Student: A phenylalanine sits midway along the strand where this nanobody meets its target, a DUF1795 domain-containing protein. How does the binder engage it?

The target sequence: MSGATPTRRPPALTFQLPGRWLALDPRDGASAAVEVDAVTREVVGVADDAVLARRRIRDALERAVDAARDAEAHALFLCLEIVPDLATPAALTVHAPSGMRMSPAVGTSPDAVLGALLRSFETLEVDGVETAARLDGPRASMLRLERTYDETVVDADVTATATRFEADYWFAVPGSKQVVLASFTTPLGEIRHAMRNLFDSVALAASFANAQ

The starting binder: AVQLQASGGGFVQPGGSLRLSCAASGFTSSNYALGWFRQAPGKEREFVSAINWRDGTTYYADSVKGRFTISRDNSKNTVYLQMNSLRAEDTATYYCARLFGVGGYLAVINNPGDVWGQGTQVTVSS

Co-folded model of the target and the binder:
């Protein structure tokens, strides 16, 4: 196809993710399955005596992909470790909410967009709004909401309760009334302050890049 | 493991041009993007440009849009950054990096075998 293709695309939100992360497309099951299979072999190898470990890893990754697809995420990034040899489970999902409408009177500056968003969240009493924080990085502005909750985790024949931490970063899209949501989650809720500092550092370093 | 080799840095006068190259080897998938970051002394590393390996989509930071052009040569597994109309503020060490592009979103992922390529110094001075 030559000549007539539109060149405008929405800007891409870019991240610098420390450590080892896996990128998955939750909306393309075939592509996700290939990546899950490749990572499973890399992490635990292909030896016959690692069959159970491979199955556990694959099942966990598939559950994460399914959850991201059910939440209509556009992208899923899974952290395997932040520092060498210490597993640090975390997930980042990226969403471009459609149907969010702001008043025609709301301008397109980050202050206007994020201010309107915060007022809406306050009116709706969105979970985490009482500790909502404005963050301004060199190349992006965002509103962070956070929450902690307990979750029942079943692994093999063991059931346990884990405290989960979630941090949602609502990014103002430059020159637009639109927002992008970057949602981080981790089962490491007992160290939630350290995890929030990590997620803040990733969010503050994020930037928008123009697509062509 | 992916191996990245950056080259083409140098000394140039303001308004001049320079072309950086990043040769890549060890790719086993077309789901990657290759790109450039830069870091001046005392500043944070910042995104410059990237190209998606699968579909050729290009991305630029606002500070370089219209002046820099990224391109690739699939037969050589090489990415080029053509830098025109150079300014003093473009002075930095330029790093080639692998990124993952998913759903219109890019992530640079630090990986033990895939950390930043060798940097190449670009100096713009009169």
């Amino acid at each position: 196809m030559s000549g007539a293709t539109p060149t405008r695309r929405p800007p891409a939100l870019t991240f610098q993710l420390p450590g080892r992360w896996l990128a998955l497309d939750p909306r393309d099951g075939a592509s996700a399955a290939v990546e899950v299979d490749a990572v499973t072999r890399e992490v635990v190898g292909v030896a016959d005596d690692a069959v159970l470990a491979r199955r556990r890893i694959r099942d966990a990754l598939e559950r994460a992909v399914d959850a991201a697809r059910d939440a209509e995420a556009h992208a899923l990034f899974l952290c395997l470790e932040i520092v060498p040899d210490l597993a640090t489970p975390a997930a980042l999902t990226v969403h471009a909410p459609s149907g969010m409408r702001m008043s025609p009177a709301v301008g397109t500056s980050p202050d206007a967009v994020l201010g309107a968003l915060l007022r809406s969240f306050e009116t709706l009493e969105v979970d985490g709004v009482e500790t909502a924080a404005r963050l301004d990085g060199p190349r992006a502005s965002m509103l962070r909401l956070e929450r902690t909750y307990d979750e029942t985790v079943v692994d093999a024949d063991v059931t346990a309760t884990a405290t989960r931490f979630e941090a949602d970063y609502w990014f103002a899209v430059p020159g637009s009334k639109q927002v992008v949501l970057a949602s981080f989650t981790t089962p490491l809720g007992e160290i939630r302050h350290a995890m929030r500092n990590l997620f803040d550092s990733v969010a503050l370093a994020a930037s928008f890049a123009n697509a062509q | 493991a992916v191996q990245l080799q950056a080259s083409g840095g140098g000394f140039v006068q303001p308004g001049g041009s320079l072309r950086l190259s990043c040769a890549a080897s060890g790719f086993t998938s077309s789901n990657y993007a290759l790109g450039w970051f830069r870091q001046a002394p005392g500043k944070e590393r910042e995104f410059v440009s990237a190209i998606n390996w699968r579909d050729g989509t290009t991305y630029y930071a606002d500070s370089v849009k219209g002046r820099f052009t990224i391109s690739r040569d699939n037969s050589k597994n090489t990415v080029y950054l053509q830098m025109n109309s150079l300014r003093a503020e473009d002075t930095a060490t330029y790093y080639c990096a692998r990124l993952f592009g998913v759903g219109g979103y890019l992530a640079v992922i630090n990986n033990p075998g895939d950390v930043w390529g060798q940097g190449t110094q670009v100096t713009v001075s009169s």

Tutor: Every structure and binding effect here is computed, and none is measured. Numbering is sequential along each chain, without an antibody scheme. That phenylalanine is target Phe15, and the binder's CDR3 loop lies alongside it, forming backbone hydrogen bonds with target Leu13, Phe15, Leu17 and Gly19. CDR2 and the nearby framework meet the target's C-terminal end. Each round edits the reference, meaning the best binder so far.

Student: With p.Ser29Ala and p.Asn110Ser, is the binder predicted to hold on more firmly?

Tutor: No, less firmly in the prediction, so the reference stays. Binder Ser29 only grazes target Glu35, while binder Asn110 pairs with the backbone of target Leu17 and Gly19 and rests against Pro18. Serine may support that pairing less well, but the variant has no reliable pose to confirm it.

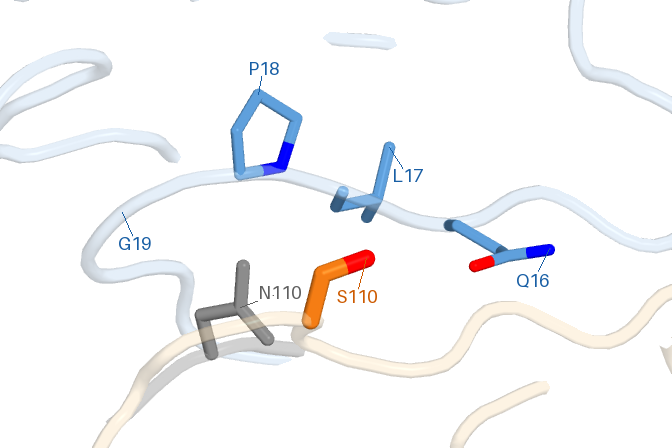
The p.Asn110Ser edit, with the old side chain gray, the new one orange, and target Gln16, Leu17, Pro18 and Gly19 blue. In every panel, a dashed line is a polar contact in that particular model; the text counts only contacts that most of the models share.

Student: How do p.Thr58Val and p.Phe100Glu affect complex formation?

Tutor: It is predicted to be strongly favoured, and this becomes the reference. Binder Val58 keeps threonine's backbone bond to target Gln212 and adds packing there. Binder Glu100 only brushes target Ala23, which phenylalanine leans on, and binder Ala107 gains contact with target Phe15. Glutamate may suit a partly exposed position, but neither edit is isolated.

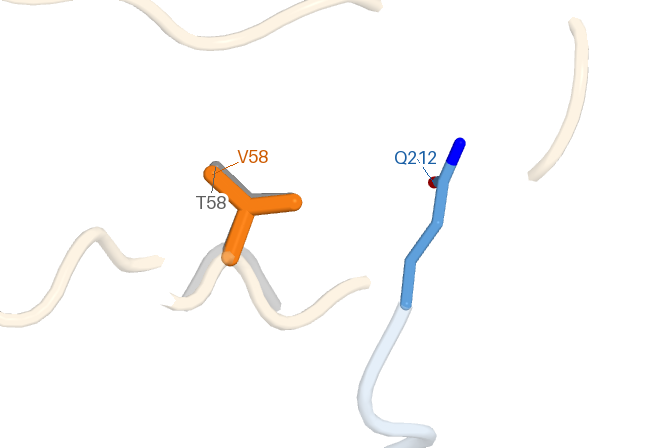
The p.Thr58Val edit beside target Gln212.

Student: Would you expect p.Tyr59Leu with p.Tyr105Glu to destabilise the complex?

Tutor: Yes, severely, by the prediction. In the reference, binder Tyr59 lies against target Ala12, Ala209 and Ala211, and binder Tyr105 against target Leu13, His74, Ala75 and Val94. The variant cannot be placed confidently. Those largely nonpolar patches plausibly prefer broad rings to a smaller or charged side chain.

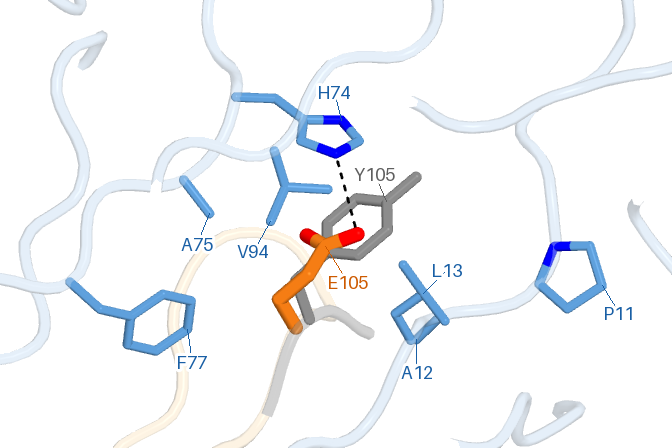
The p.Tyr105Glu edit near target Leu13, His74, Ala75 and Val94.

Student: What would you expect from p.Gly104Leu and p.Val108Leu?

Tutor: Expect much weaker binding, with no dependable pose. Binder Gly104 skims target Ala12, while binder Val108 pairs with the backbone of target Phe15 and Leu17 and touches Gln16. Glycine may allow a loop shape that leucine resists, though this round cannot separate the edits.

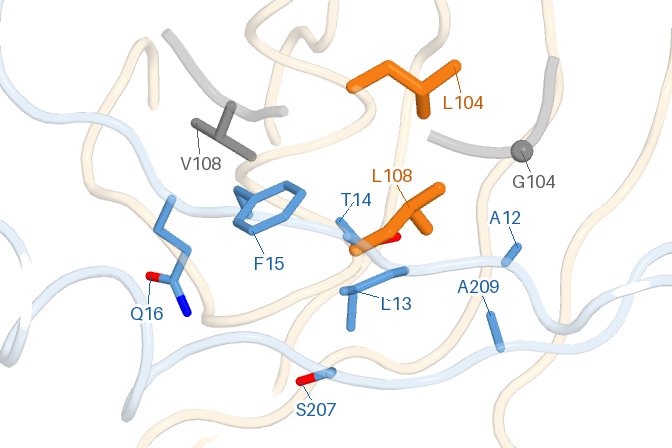
The p.Val108Leu and p.Gly104Leu edits, laid onto the earlier pose, beside target Ala12 through Gln16.

Student: Is a variant with p.Tyr59Phe and p.Ala107Val likely to gain or lose affinity?

Tutor: It is predicted to lose a great deal, and its placement is uncertain. Binder position 59 keeps its ring but loses the hydroxyl. Binder Ala107 nestles against target Phe15, Leu17 and Phe77, where a branched valine may not fit.

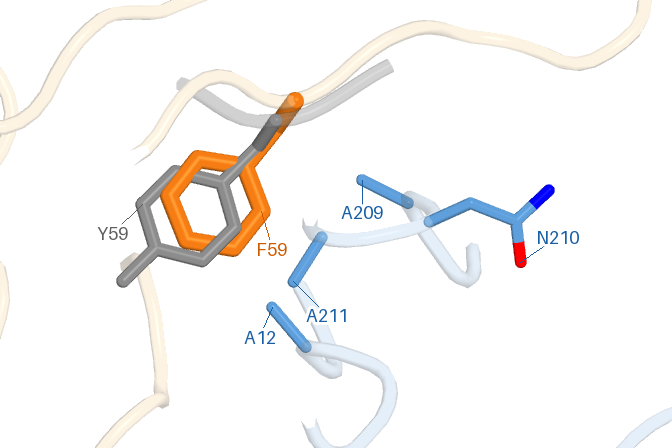
The p.Tyr59Phe edit with target Ala12, Ala209, Asn210 and Ala211.

Student: Would p.Tyr59Val and p.Ala107Phe give a firmer predicted hold?

Tutor: No, the predicted hold is far weaker, again without a trustworthy pose. Valine removes the ring that covers the target's alanines, and phenylalanine puts a large ring where a methyl group meets target Phe77. Both enlargements of binder Ala107 suggest limited room, but each comes with an edit at binder Tyr59.

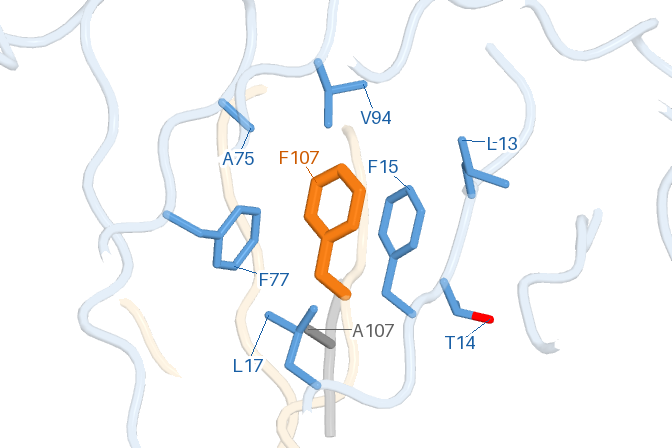
The p.Ala107Phe edit among target Phe15, Leu17, Phe77 and Val94.

Student: What is predicted for complex formation with p.Val102Asp and p.Leu106Ile?

Tutor: It is predicted to be strongly disfavoured, and no clear pose emerges. Binder Val102 contacts target Leu24, Asp25 and Ala75, so aspartate could bring like charges together. Binder Leu106 bonds to the backbone of target Leu13 and Phe15, a pairing that a differently shaped side chain might disturb.

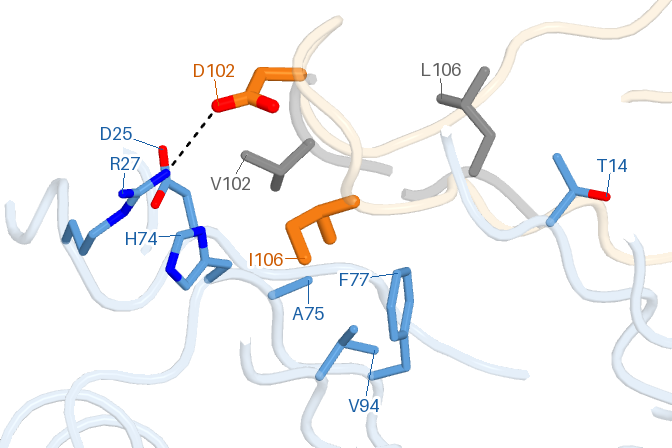
The p.Val102Asp and p.Leu106Ile edits near target Thr14, Asp25, Ala75 and Phe77.

Student: Would p.Val58Thr and p.Gly101Phe destabilise the complex?

Tutor: No, it is predicted to be stabilised, and both edits enter the reference. Binder Thr58 keeps the backbone bond to target Gln212 but gives up valine's packing. Neither glycine nor phenylalanine at binder position 101 contacts the target steadily, so local contacts do not explain the gain. Elsewhere, binder Tyr60 gains a hydrogen bond to target Asn210, binder Glu100 meets target Ala23, and binder Pro112 meets target Gly19, while binder Ala107 leaves target Phe15.

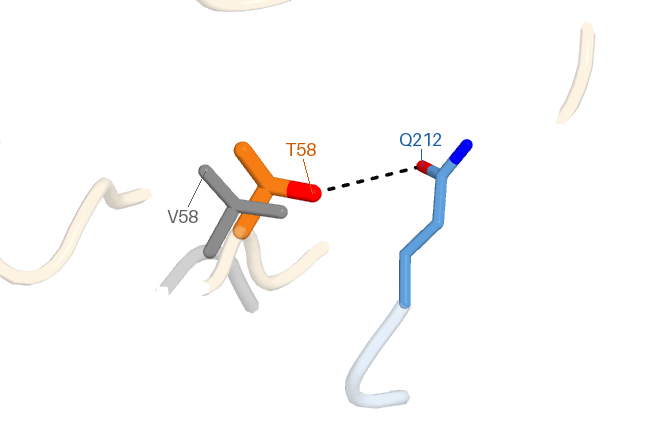
The p.Val58Thr edit beside target Gln212.

Student: What should I expect from p.Gly103Glu and p.Val108Ile?

Tutor: Expect far weaker binding. Binder Glu103 forms a salt bridge with target Arg27, which glycine scarcely reaches. However, binder Ile108 loses valine's backbone bonds to target Phe15 and Leu17, and binder Tyr60 loses its added bond to target Asn210. The charge pair apparently cannot make up for lost strand pairing.

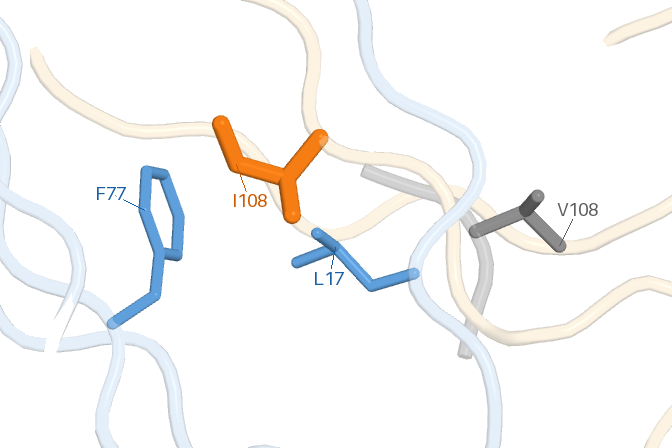
The p.Val108Ile edit near target Leu17 and Phe77, with the old binder laid onto the new pose.

Student: Are p.Tyr59Arg and p.Pro112Trp likely to raise or lower affinity?

Tutor: Predicted affinity falls sharply, and the binder sits differently. Binder Arg59 abandons tyrosine's alanine patch and bonds to the backbone of target Leu124 and Glu125. Binder Trp112 lies on target Ser103 and Pro104, whereas proline touches target Gly19, Ile82, Val83 and Pro84. The original site may not accommodate the added charge or bulk.

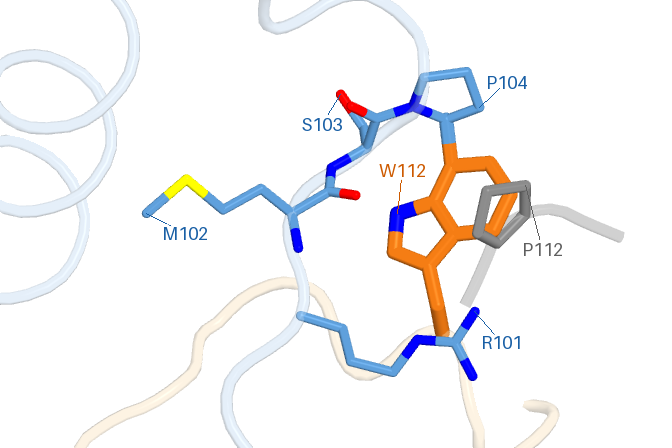
The p.Pro112Trp edit near target Arg101 through Pro104, with the old binder laid onto the new pose.

Student: With p.Leu106Tyr and p.Asn110Met, would the modelled grip be firmer?

Tutor: No, the modelled grip is much looser, with no settled pose. Binder Leu106 and Asn110 hold opposite ends of the paired strand, at target Leu13 and Phe15 and at target Leu17 and Gly19. Changing both side chains may upset that alignment.

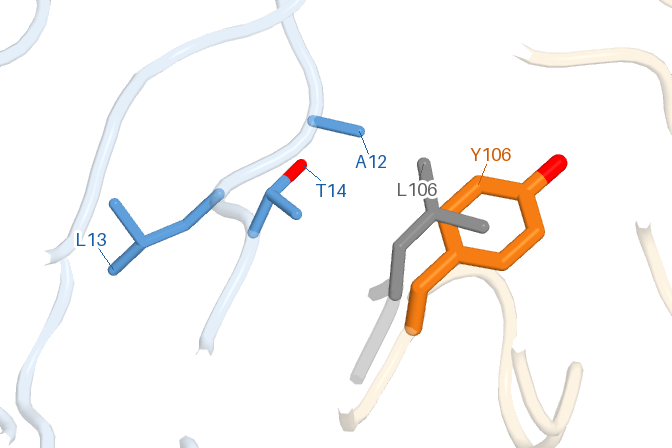
The p.Leu106Tyr edit, laid onto the earlier pose, beside target Ala12, Leu13 and Thr14.

Student: How do p.Tyr59Ile and p.Tyr105Gly affect complex formation?

Tutor: It is predicted to be heavily disfavoured, and the pose shifts. Binder Ile59 has no lasting contact, and binder Gly105 merely grazes target Pro10 and Pro11, whereas tyrosine covers target Leu13, His74, Val94 and Val180. Binder Thr58 also loses its bond to target Gln212. The tyrosines probably help hold the binder in position.

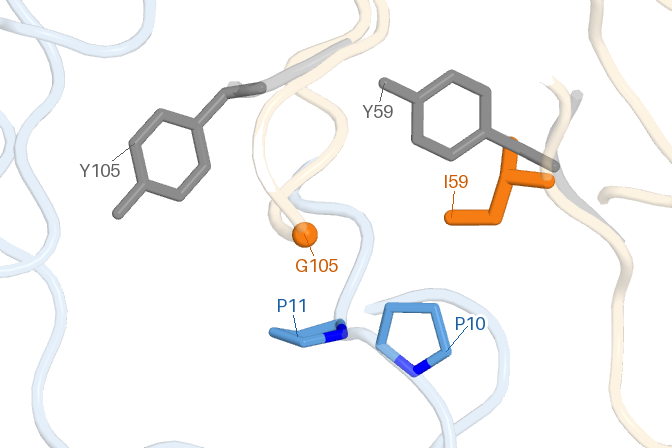
The p.Tyr105Gly and p.Tyr59Ile edits with target Pro10 and Pro11, the old binder laid onto the new pose.

Student: Would p.Leu106Ser and p.Asn110Val destabilise the complex?

Tutor: Yes, the predicted destabilisation is large, and the pose is unreliable. The same two strand positions change, and serine offers little to replace leucine's contact with target Thr14. Even where the bonds come from the backbone, side chains seem to matter.

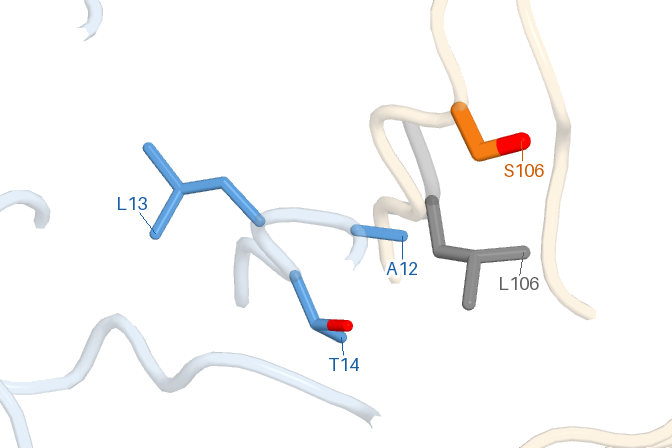
The p.Leu106Ser edit, laid onto the earlier pose, beside target Ala12, Leu13 and Thr14.

Student: What would you expect from p.Thr58Gly and p.Leu106Val?

Tutor: Expect much weaker binding. Binder Gly58 keeps the backbone bond to target Gln212. Binder Val106 presses against target Phe15, Ala75, Phe77 and Val94, but loses leucine's backbone bonds to target Leu13 and Phe15. The new nonpolar contacts appear a poor trade, and glycine may also loosen CDR2.

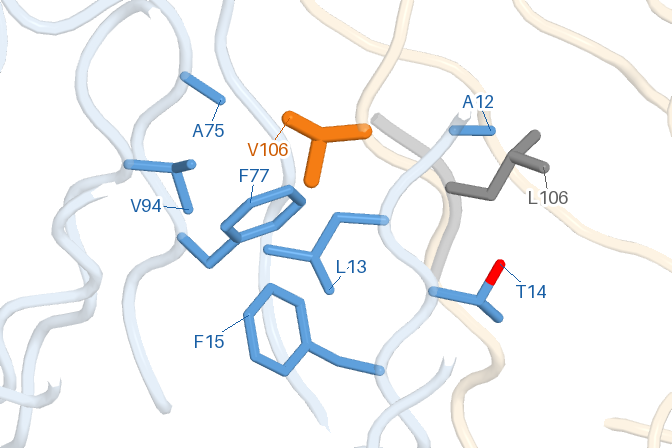
The p.Leu106Val edit among target Leu13, Phe15, Ala75, Phe77 and Val94.

Student: Is a variant with p.Leu106Phe and p.Val108Asp likely to gain or lose affinity?

Tutor: It is predicted to lose heavily. Both positions keep their backbone bonds, and binder Phe106 adds contact with target Ala12. But binder Asp108 lacks valine's contact with target Gln16, and binder Asn110 lets go of target Leu17 and Gly19. Aspartate, a poor strand former, may fray that end.

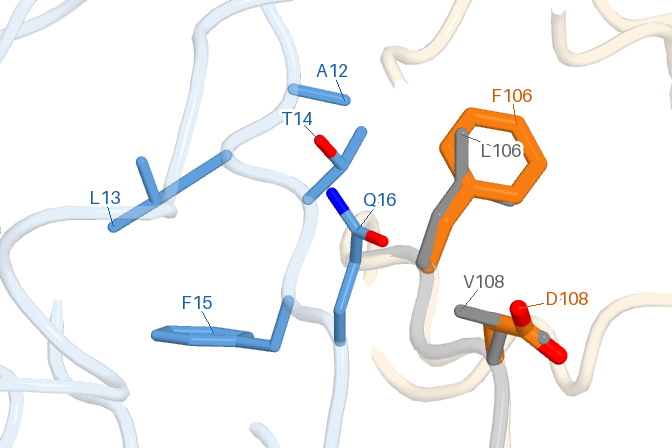
The p.Leu106Phe and p.Val108Asp edits along target Ala12 through Gln16.

Student: Would p.Gly103Asn and p.Gly113Ala give a firmer predicted hold?

Tutor: No, the predicted hold is far weaker, in a different pose. Binder Asn103 touches target His95 and Leu181 and bonds to Ser183, while binder Ala113 skims target Arg101. The original glycines have little or no target contact, so their value may lie in letting CDR3 bend.

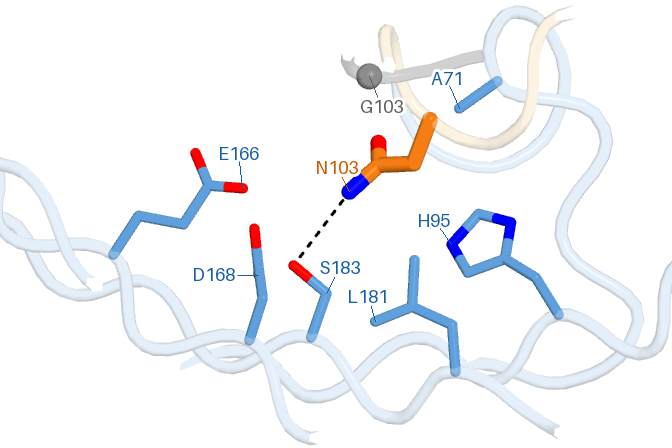
The p.Gly103Asn edit near target His95, Leu181 and Ser183, with the old binder laid onto the new pose.

Student: What is predicted for complex formation with p.Thr57Gln and p.Val108Leu?

Tutor: It is predicted to be favoured, and this becomes the reference. Binder Thr57 hardly reaches target Arg9 or Gln212, whereas the longer Gln57 lies against Arg9 and hydrogen bonds to it and to the Gln212 backbone. Binder Leu108 preserves valine's strand pairing and its contact with target Gln16. That points to p.Gly104Leu as the likelier problem in the earlier round with leucine here, although the backgrounds differ.

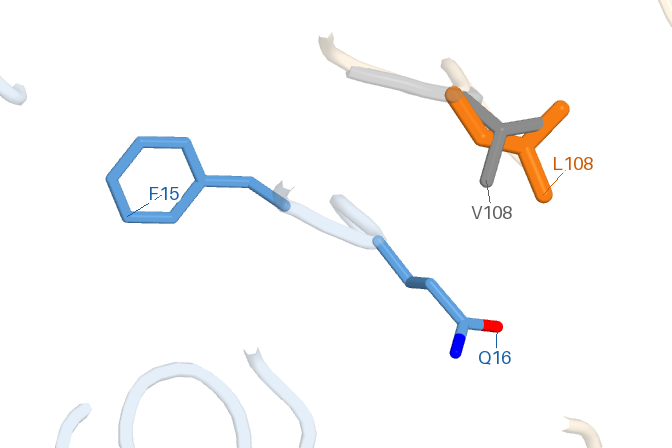
The p.Val108Leu edit beside target Phe15 and Gln16.

Student: Which design ranks highest overall?

Tutor: This last reference, which is predicted to bind far better than the start. It carries p.Thr57Gln, p.Phe100Glu, p.Gly101Phe and p.Val108Leu, and its interface is modelled with confidence.

Its sequence: AVQLQASGGGFVQPGGSLRLSCAASGFTSSNYALGWFRQAPGKEREFVSAINWRDGQTYYADSVKGRFTISRDNSKNTVYLQMNSLRAEDTATYYCARLEFVGGYLALINNPGDVWGQGTQVTVSS

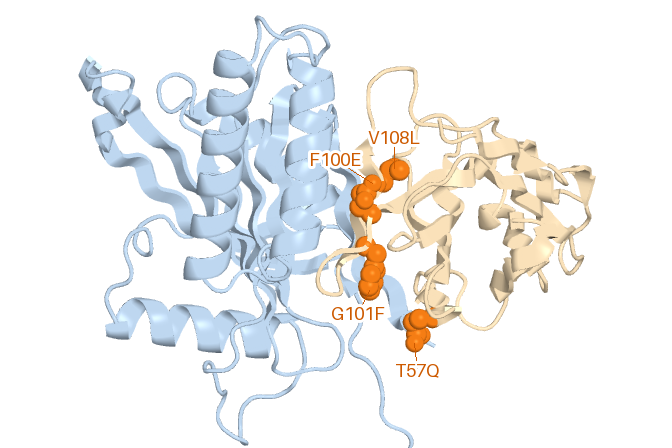
The whole final complex, with the target pale blue, the binder pale orange, and side chains that differ from the start as orange spheres.

Student: So what does this target want from a binder?

Tutor: The predictions favour unbroken backbone pairing with target Leu13 through Gly19, carried by binder Leu106, leucine or valine at 108, and Asn110. They favour a small Ala107 against target Phe77, an uncharged Val102 beside target Asp25, and tyrosines at binder positions 59 and 105 over the nonpolar patches. Binder Thr58 and Tyr60 pair with the target's C-terminal end, while a long polar side chain at 57 reaches target Arg9.

They disfavour replacing those tyrosines, enlarging binder Ala107 or Pro112, substituting the binder's glycines at 103, 104 and 113, and trading strand pairing for new side-chain contacts. Because the edits come in pairs, each single-position preference remains an inference.